# Designing a minibinder for an Enterobacterales fimbrial protein

The binder covers an extended strand near the N-terminus of its target, a fimbrial protein from Enterobacterales, along with a hydrophobic groove beside the target's C-terminal strand. All structures and binding outcomes here come from a structure prediction model, not from measurement.

Target sequence: MTKWRLKQGVLAAITMVLSPGGWAISTAPTLTVKVTVLSQPCVIPPGEENITLDFGSVVTKDLYAYTRTAPKDFAIHLAKCDTRIAKTVKVTFSGTEDPALPGLLALDAGSAGKGIAIGLETAAGAVLKLNQASDAYTLMDGDNRISMKAYAQIEPEAQAKRSLNEGAFRASAVFTLDYE

Starting binder: DSLEGETLKFRVKHKGEEVDININFEGRHSEYILKIPVSDNPEFRKYVVKEIDKKLDDFLKDHDLDVIVEKFKGDEVEVTKKRRKRKYLIKFR

Here is the predicted structure of the unmutated complex.
Amino acid sequence: MTKWRLKQGVLAAITMVLSPGGWAISTAPTLTVKVTVLSQPCVIPPGEENITLDFGSVVTKDLYAYTRTAPKDFAIHLAKCDTRIAKTVKVTFSGTEDPALPGLLALDAGSAGKGIAIGLETAAGAVLKLNQASDAYTLMDGDNRISMKAYAQIEPEAQAKRSLNEGAFRASAVFTLDYE
Amino acid sequence: DSLEGETLKFRVKHKGEEVDININFEGRHSEYILKIPVSDNPEFRKYVVKEIDKKLDDFLKDHDLDVIVEKFKGDEVEVTKKRRKRKYLIKFR
Repeated sequence: MTKWRLKQGVLAAITMVLSPGGWAISTAPTLTVKVTVLSQPCVIPPGEENITLDFGSVVTKDLYAYTRTAPKDFAIHLAKCDTRIAKTVKVTFSGTEDPALPGLLALDAGSAGKGIAIGLETAAGAVLKLNQASDAYTLMDGDNRISMKAYAQIEPEAQAKRSLNEGAFRASAVFTLDYE
Repeated sequence: DSLEGETLKFRVKHKGEEVDININFEGRHSEYILKIPVSDNPEFRKYVVKEIDKKLDDFLKDHDLDVIVEKFKGDEVEVTKKRRKRKYLIKFR
């Protein structure tokens, strides 16, 4: 038989509860918690952690006719991804939902333009609801870009009454990444 | 990123019970086993686990580290497995 080499990462202790006054190992009630700390799977480059998407000129006549603007592309850049740490990522956009358009992002207070909300889609055009995790995106080692689309959509009452308030608008959301 | 030499120390108090928690980090991608002398009170044990998870999240959010908290077999109370989430901003105009 060859000699065994044992490498132990964790030593379990055998503990017995016995009466005092001897060679007994006393036990006390304990809670055992295992904590594993991992590096981030990817890095969003400095300067890319805040995304601004400018719709440019939104033609109100098109909103009345077609309900939505044409979708505008954007991406989340995930650099230095290590697939040994995580193989997939899900994105959640969090913010205030528009009461008239559930699942769409409400405009920020103080916007001059009114009667619209911001919708999100996957690159393939599937709906991404606000406050709901996306489907998983498969990661590659190195650089990844998670492509998505955004659009402006007219609220039903504004469309029916042709009552959009034109003007500059702003909307803000937080996004988070869930790696697996 | 390295947590070598870092220490997270805090006290948990709940309904007249308390315990001090001290976590000494060593290296990266490390596994830590905490043995915490607390009463057999299952409510307090669950509370302690929840506070550890919260404190680890707060401590590690600026270190670009994920935390996975798992229960250990045997005399364990439930432990929530968790990855730290960073928050990012998107603006539309």

Each trial makes substitutions in the working design, the best binder so far, and is compared with it.

## 1. What does L65M/R86Y/F92H do?

Prediction: The modelled interaction gets much weaker, and no reliable pose emerges. Binder Phe92 originally sits among target Leu53, Phe55, Leu105, Ile118 and Leu120. Burying polar histidine there is plausibly costly, though the other substitutions may contribute. The starting binder stays.

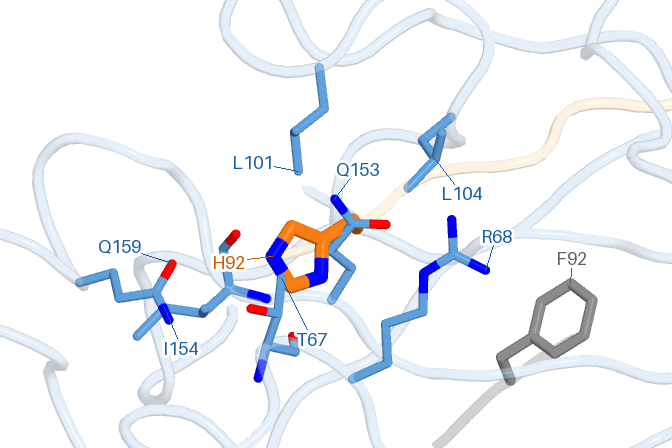
F92H overlaid on the earlier pose, with the old side chain gray, the new one orange and target residues, including Leu101, Leu104 and Ile154, blue. The close-ups each come from a single predicted structure, whose polar contacts are dashed; the discussion ignores those that don't recur across predictions.

## 2. How does Y88H/L89K/R93Q fare?

Prediction: Binding is improved in the model, making this the working design. In the binder's last strand, His88 still rests against target Ile44 and Phe175, and Lys89 adds packing and a hydrogen bond with target Asn50. Gln93 gives up a salt bridge to target Asp54 but removes a positive charge near target Arg170, perhaps easing repulsion.

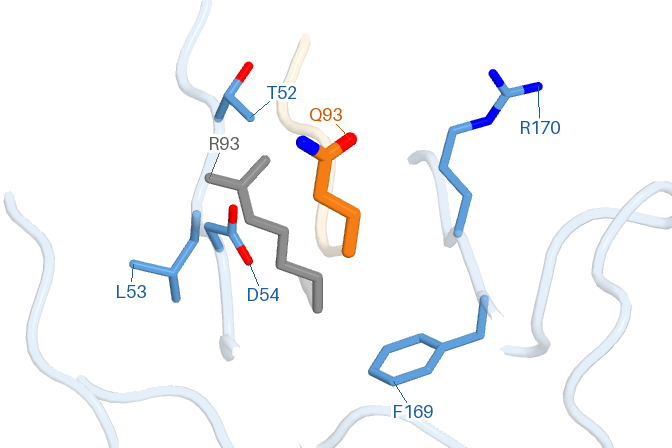
R93Q with target Thr52, Asp54 and Arg170.

## 3. What follows from E26L/D66Y/F72Q?

Prediction: Predicted binding is reduced, so the working design stands. Binder Tyr66 adds packing against target Leu38, while Leu26 makes no lasting contact. Binder Gln72 loses the phenylalanine's packing and backbone bond with target Thr32, which may loosen the strand pairing.

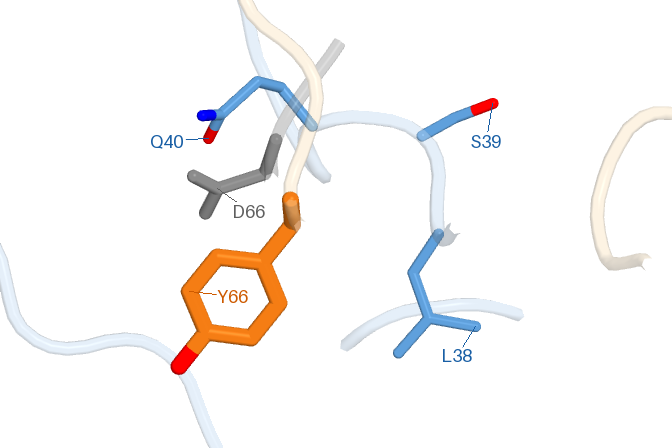
D66Y with target Leu38, Ser39 and Gln40.

## 4. What about D64E/L65I/R83Q?

Prediction: This is a predicted loss and is set aside. Binder Glu64 loses the backbone bond to target Gln40, and Ile65 leaves target Val37. Binder Gln83 trades target Leu38 and Pro41 for Gln40. Binder Asp66 and Glu70 also lose backbone bonds, suggesting that their strand peels away.

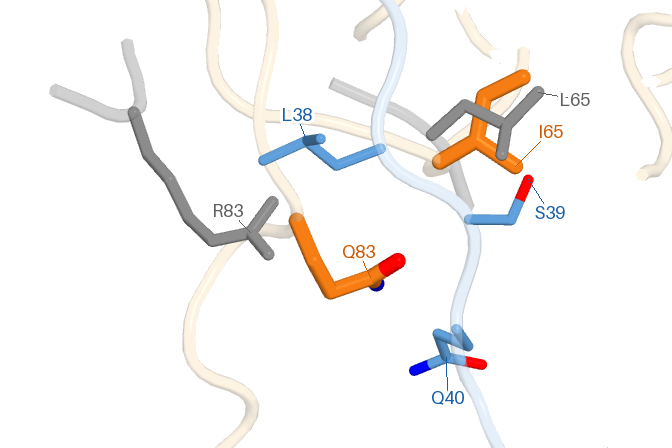
R83Q and L65I near target Leu38, Ser39 and Gln40, with the old binder overlaid on the new pose.

## 5. How does E70K/R83Q/K85P compare?

Prediction: The modelled interaction gets weaker, and the variant is dropped. Binder Lys70 loses the glutamate's salt bridge and backbone bond to target Lys34, where a positive charge probably fits poorly. Binder Pro85 forfeits a salt bridge to target Asp178, and Gln83 moves to target Gln40 as the pose shifts.

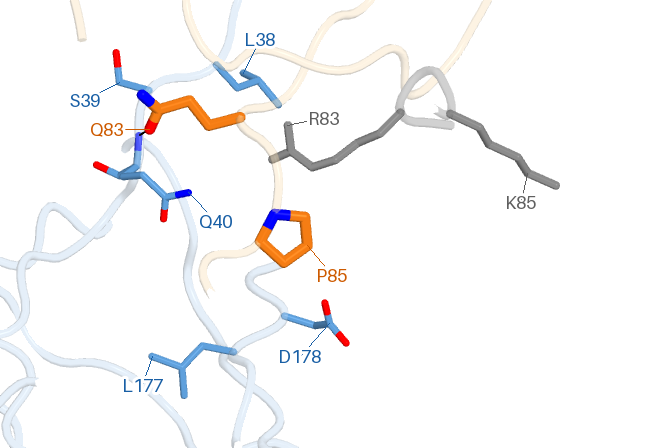
R83Q and K85P near target Gln40 and Asp178, with the old binder overlaid on the new pose.

## 6. What comes of Y32L/K35E/P37K?

Prediction: Predicted binding is weaker, so nothing carries forward. Binder Leu32 keeps its backbone bond to target Val35 but loses the tyrosine's packing on target Val37. That lost cover may outweigh a new salt bridge from binder Glu35 to target Arg5. Binder Lys37, like the proline, only grazes the target.

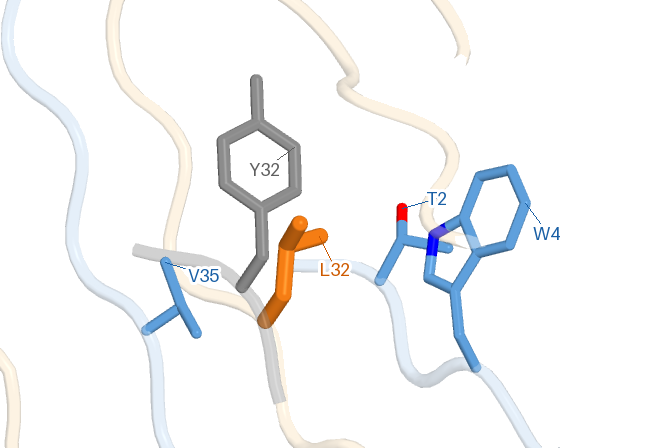
Y32L with target Thr2, Trp4 and Val35, the old binder overlaid on the new pose.

## 7. What happens with L3G/H29Y/K91I?

Prediction: The result is a predicted loss, and the working design remains. Binder Gly3 loses a faint contact with target Val37, while Tyr29 reaches target Leu38. Binder Ile91 removes a positive charge beside target Arg170 and keeps its backbone bonds. Lost strand pairing at binder Glu70 and Phe72 may matter more.

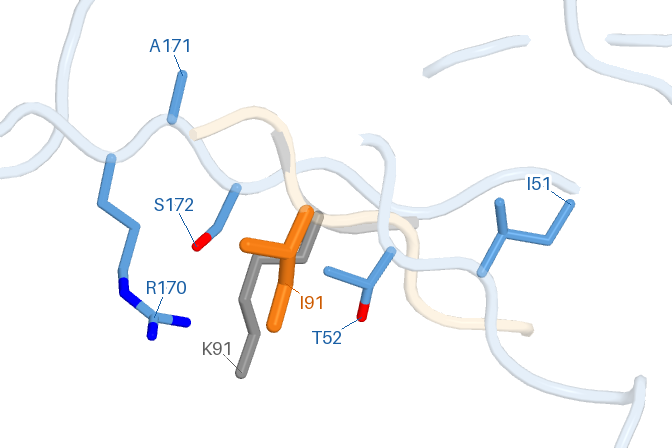
K91I with target Ile51, Thr52 and Arg170.

## 8. What does E26P/K81A bring?

Prediction: The modelled interaction gets stronger, and both substitutions are kept. Binder Pro26 hardly meets the target, but Ala81 forms backbone bonds with target Thr36 and Leu38, where lysine had no lasting contact. The pose shifts: binder Asp75 and Val77 pair with target Thr32, while binder Asp66 releases target Leu38. A small residue may help this new pairing extend along the strand.

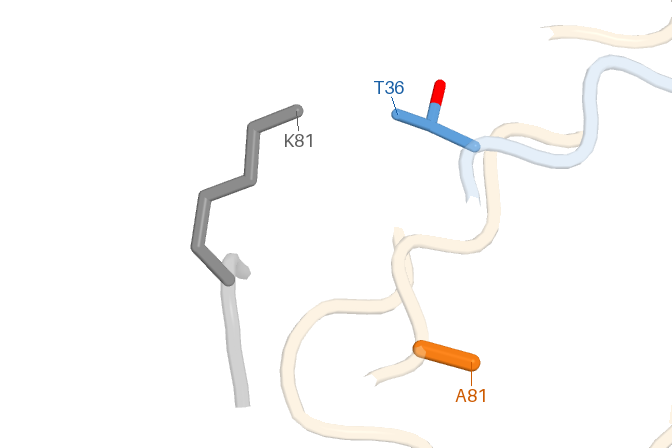
K81A with target Thr36, the old binder overlaid on the new pose.

## 9. How does L3F/A81M/Q93R perform?

Prediction: Predicted binding is sharply reduced, and the variant is discarded. Binder Phe3 and Met81 both add packing on target Val37, but the pose moves and binder Thr80 leaves target Leu38. Binder Arg93 loses contact with target Thr52 and does not regain its salt bridge. Crowding at binder position 81 or the restored charge could be responsible.

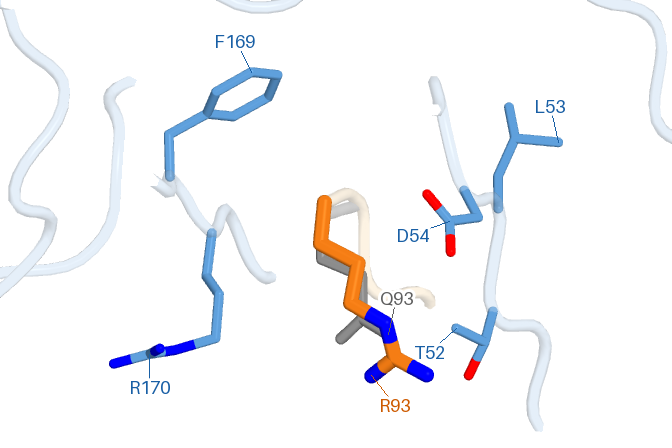
Q93R with target Thr52, Asp54 and Arg170.

## 10. What is the effect of R28P/S30G/K82R?

Prediction: A predicted gain makes this the working design. Binder Gly30 keeps the backbone bond to target Val37, Pro28 brushes that valine, and Arg82 lies against target Leu38 as lysine did. In the shifted pose, binder Leu3 and His29 also pack on target Val37. Proline and glycine may reshape the loop to cover it better.

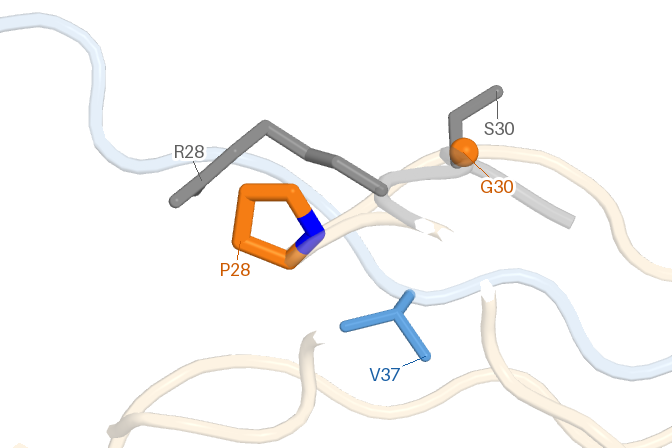
S30G and R28P with target Val37.

## 11. What about L65F/R83Y/K91L?

Prediction: Predicted binding is essentially unchanged, so the working design stays. Binder Phe65 extends from target Val37 to Ser39, Tyr83 adds a backbone bond to target Leu38, and Leu91 meets target Arg170. Binder His29 loses its packing, possibly offsetting these additions.

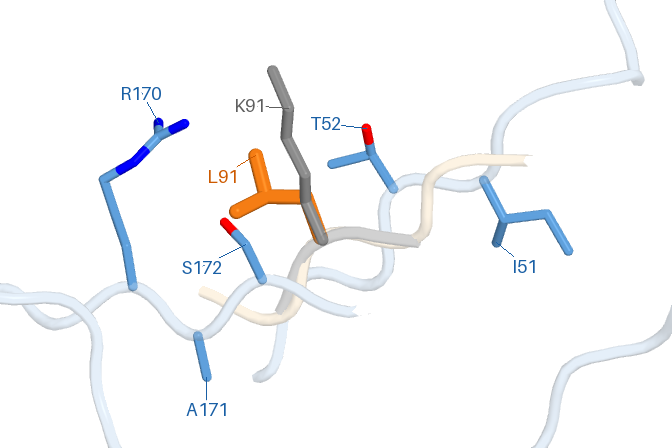
K91L with target Ile51, Thr52 and Arg170.

## 12. How does I33T/L65Y/K85P fare?

Prediction: The modelled interaction holds about steady, and none is adopted. Binder Thr33 and Tyr65 preserve packing on target Lys34 and Val37, respectively. Binder Pro85 loses the salt bridge to target Asp178, which therefore appears dispensable.

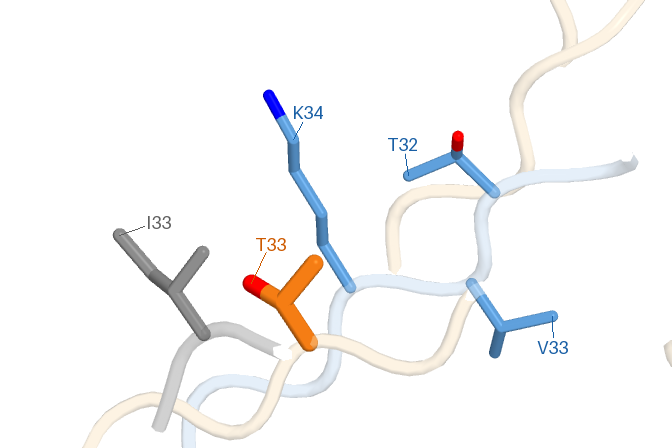
I33T with target Thr32, Val33 and Lys34.

## 13. What follows from G30Y/I36Y/K89V?

Prediction: A large predicted loss leaves the working design in place. Binder Tyr30 gains contact with target Ser39, Tyr36 gains target Val33, and Val89 keeps the lysine's contacts. However, binder His29 and Tyr32 come off target Val37, suggesting that added bulk disturbs the fit around it.

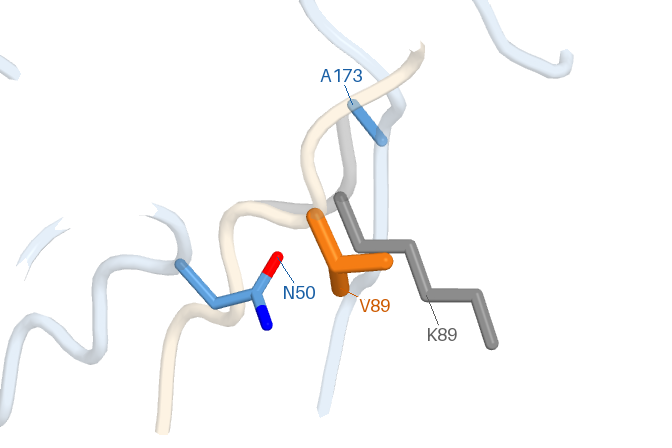
K89V with target Asn50 and Ala173.

## 14. What does D64G/R83Q/K85P do?

Prediction: Predicted binding stays about level, and the variant is not kept. Binder position 64 is now off the interface with either residue. Binder Gln83 hydrogen bonds to target Gln40 instead of packing on it, and Pro85 again drops the salt bridge. Both seem tolerable here, which points toward their companion substitutions in trials 4 and 5, although the pose has since changed.

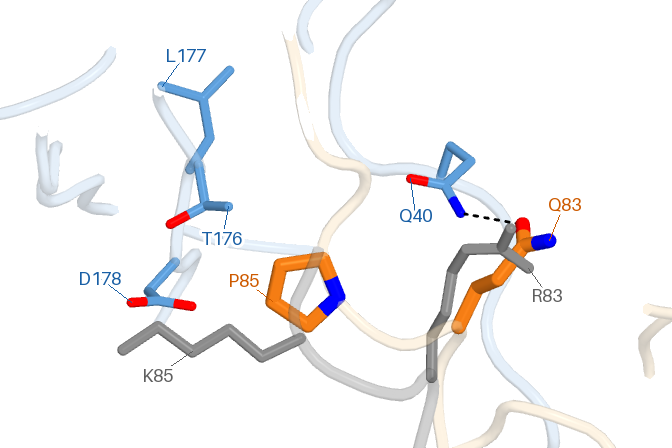
K85P and R83Q with target Gln40, Thr176 and Asp178.

## 15. How does I52V/E76R compare?

Prediction: There is no clear predicted gain or loss, so the working design stands. In the binder's helix, the smaller Val52 still reaches target Val33. Binder Arg76 packs on target Thr32, which glutamate only skimmed, without evident benefit.

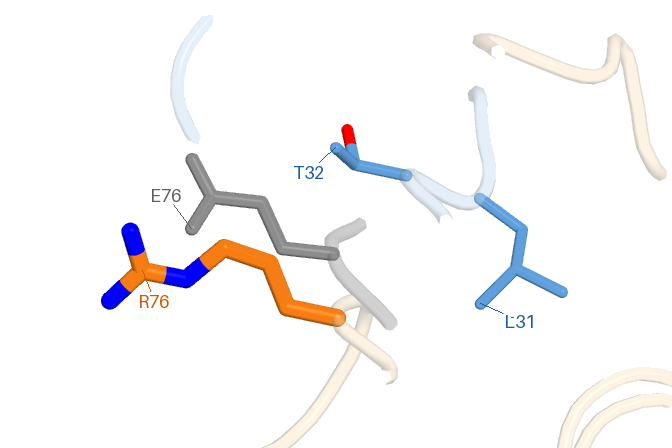
E76R with target Leu31 and Thr32.

## 16. What happens with V79L/T80V/H88L?

Prediction: Predicted binding is far weaker, and the variant is dropped. Binder Leu79 and Val80 retain their predecessors' contacts along target Lys34 to Leu38. Binder Leu88 still packs but loses the histidine's hydrogen bond to the backbone of target Glu49, and binder Lys89 releases target Asn50. This site may prefer a polar ring, though the substitution is not tested alone.

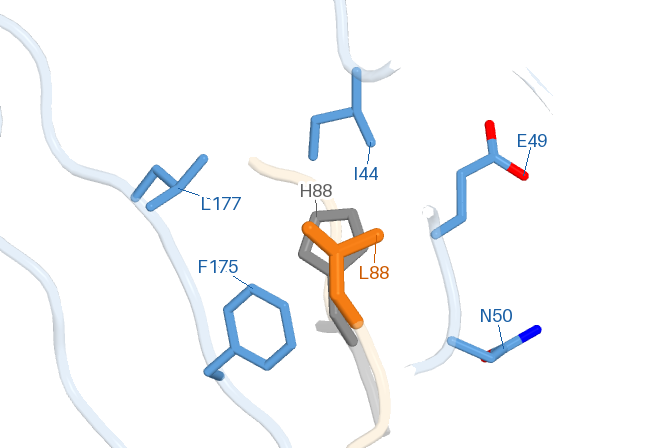
H88L with target Ile44, Glu49, Asn50 and Phe175.

## 17. What comes of I33H/I90M?

Prediction: The modelled interaction gets much weaker, so neither is kept. Binder His33 still lies against target Lys34. Binder Met90 stays among target Ile51, Phe74 and Phe93 but loses Phe175. Flexible methionine may fill this pocket less well than branched isoleucine, though the contacts only partly explain so large a drop.

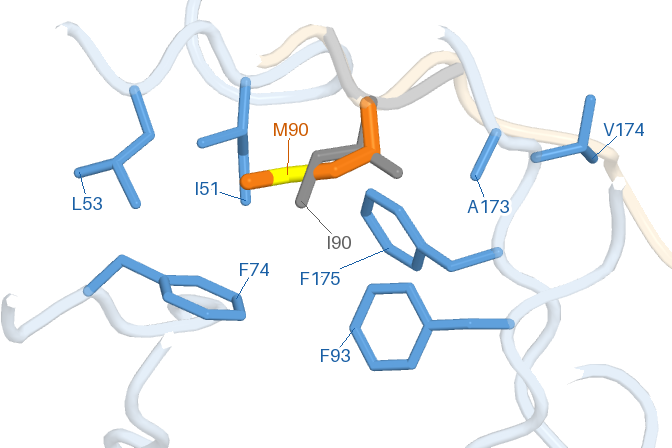
I90M with target Ile51, Phe74, Phe93 and Phe175.

## Which design comes out best?

The design from trial 10 carries Y88H/L89K/R93Q, E26P/K81A and R28P/S30G/K82R. Its predicted binding is much stronger than the starting binder's, and its interface is modelled with confidence.

Final binder: DSLEGETLKFRVKHKGEEVDININFPGPHGEYILKIPVSDNPEFRKYVVKEIDKKLDDFLKDHDLDVIVEKFKGDEVEVTARRRKRKHKIKFQ

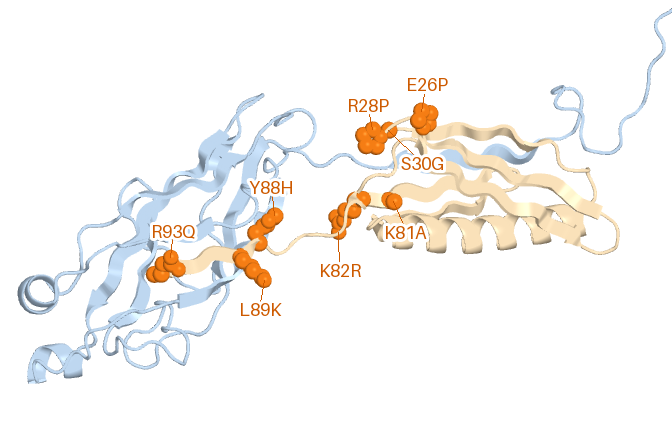
The whole final complex, with the target pale blue, the binder pale orange and side chains that differ from the start as orange spheres.

## What does this target want from a binder?

The predictions favor backbone pairing at two sites. Binder residues 30 to 38 and 75 to 81 flank the target strand spanning Pro29 to Leu38. There, the preferred designs keep small residues at binder positions 30 and 81, with binder Tyr32 and a hydrophobic residue at 65 covering target Val37.

Binder residues 88 to 93 fill the groove, pairing with target Ile51 to Phe55 and Ala171 to Phe175. The models favor a ring able to hydrogen bond at binder position 88, isoleucine at 90, phenylalanine at 92 and neutral glutamine at 93. Binder positions 83 and 85 appear tolerant.

The predictions argue against polar residues in the deep pocket, bulk at the tight strand contacts, and extra side-chain contacts that cost strand pairing. Because substitutions are tested in groups, each single-position preference remains an inference.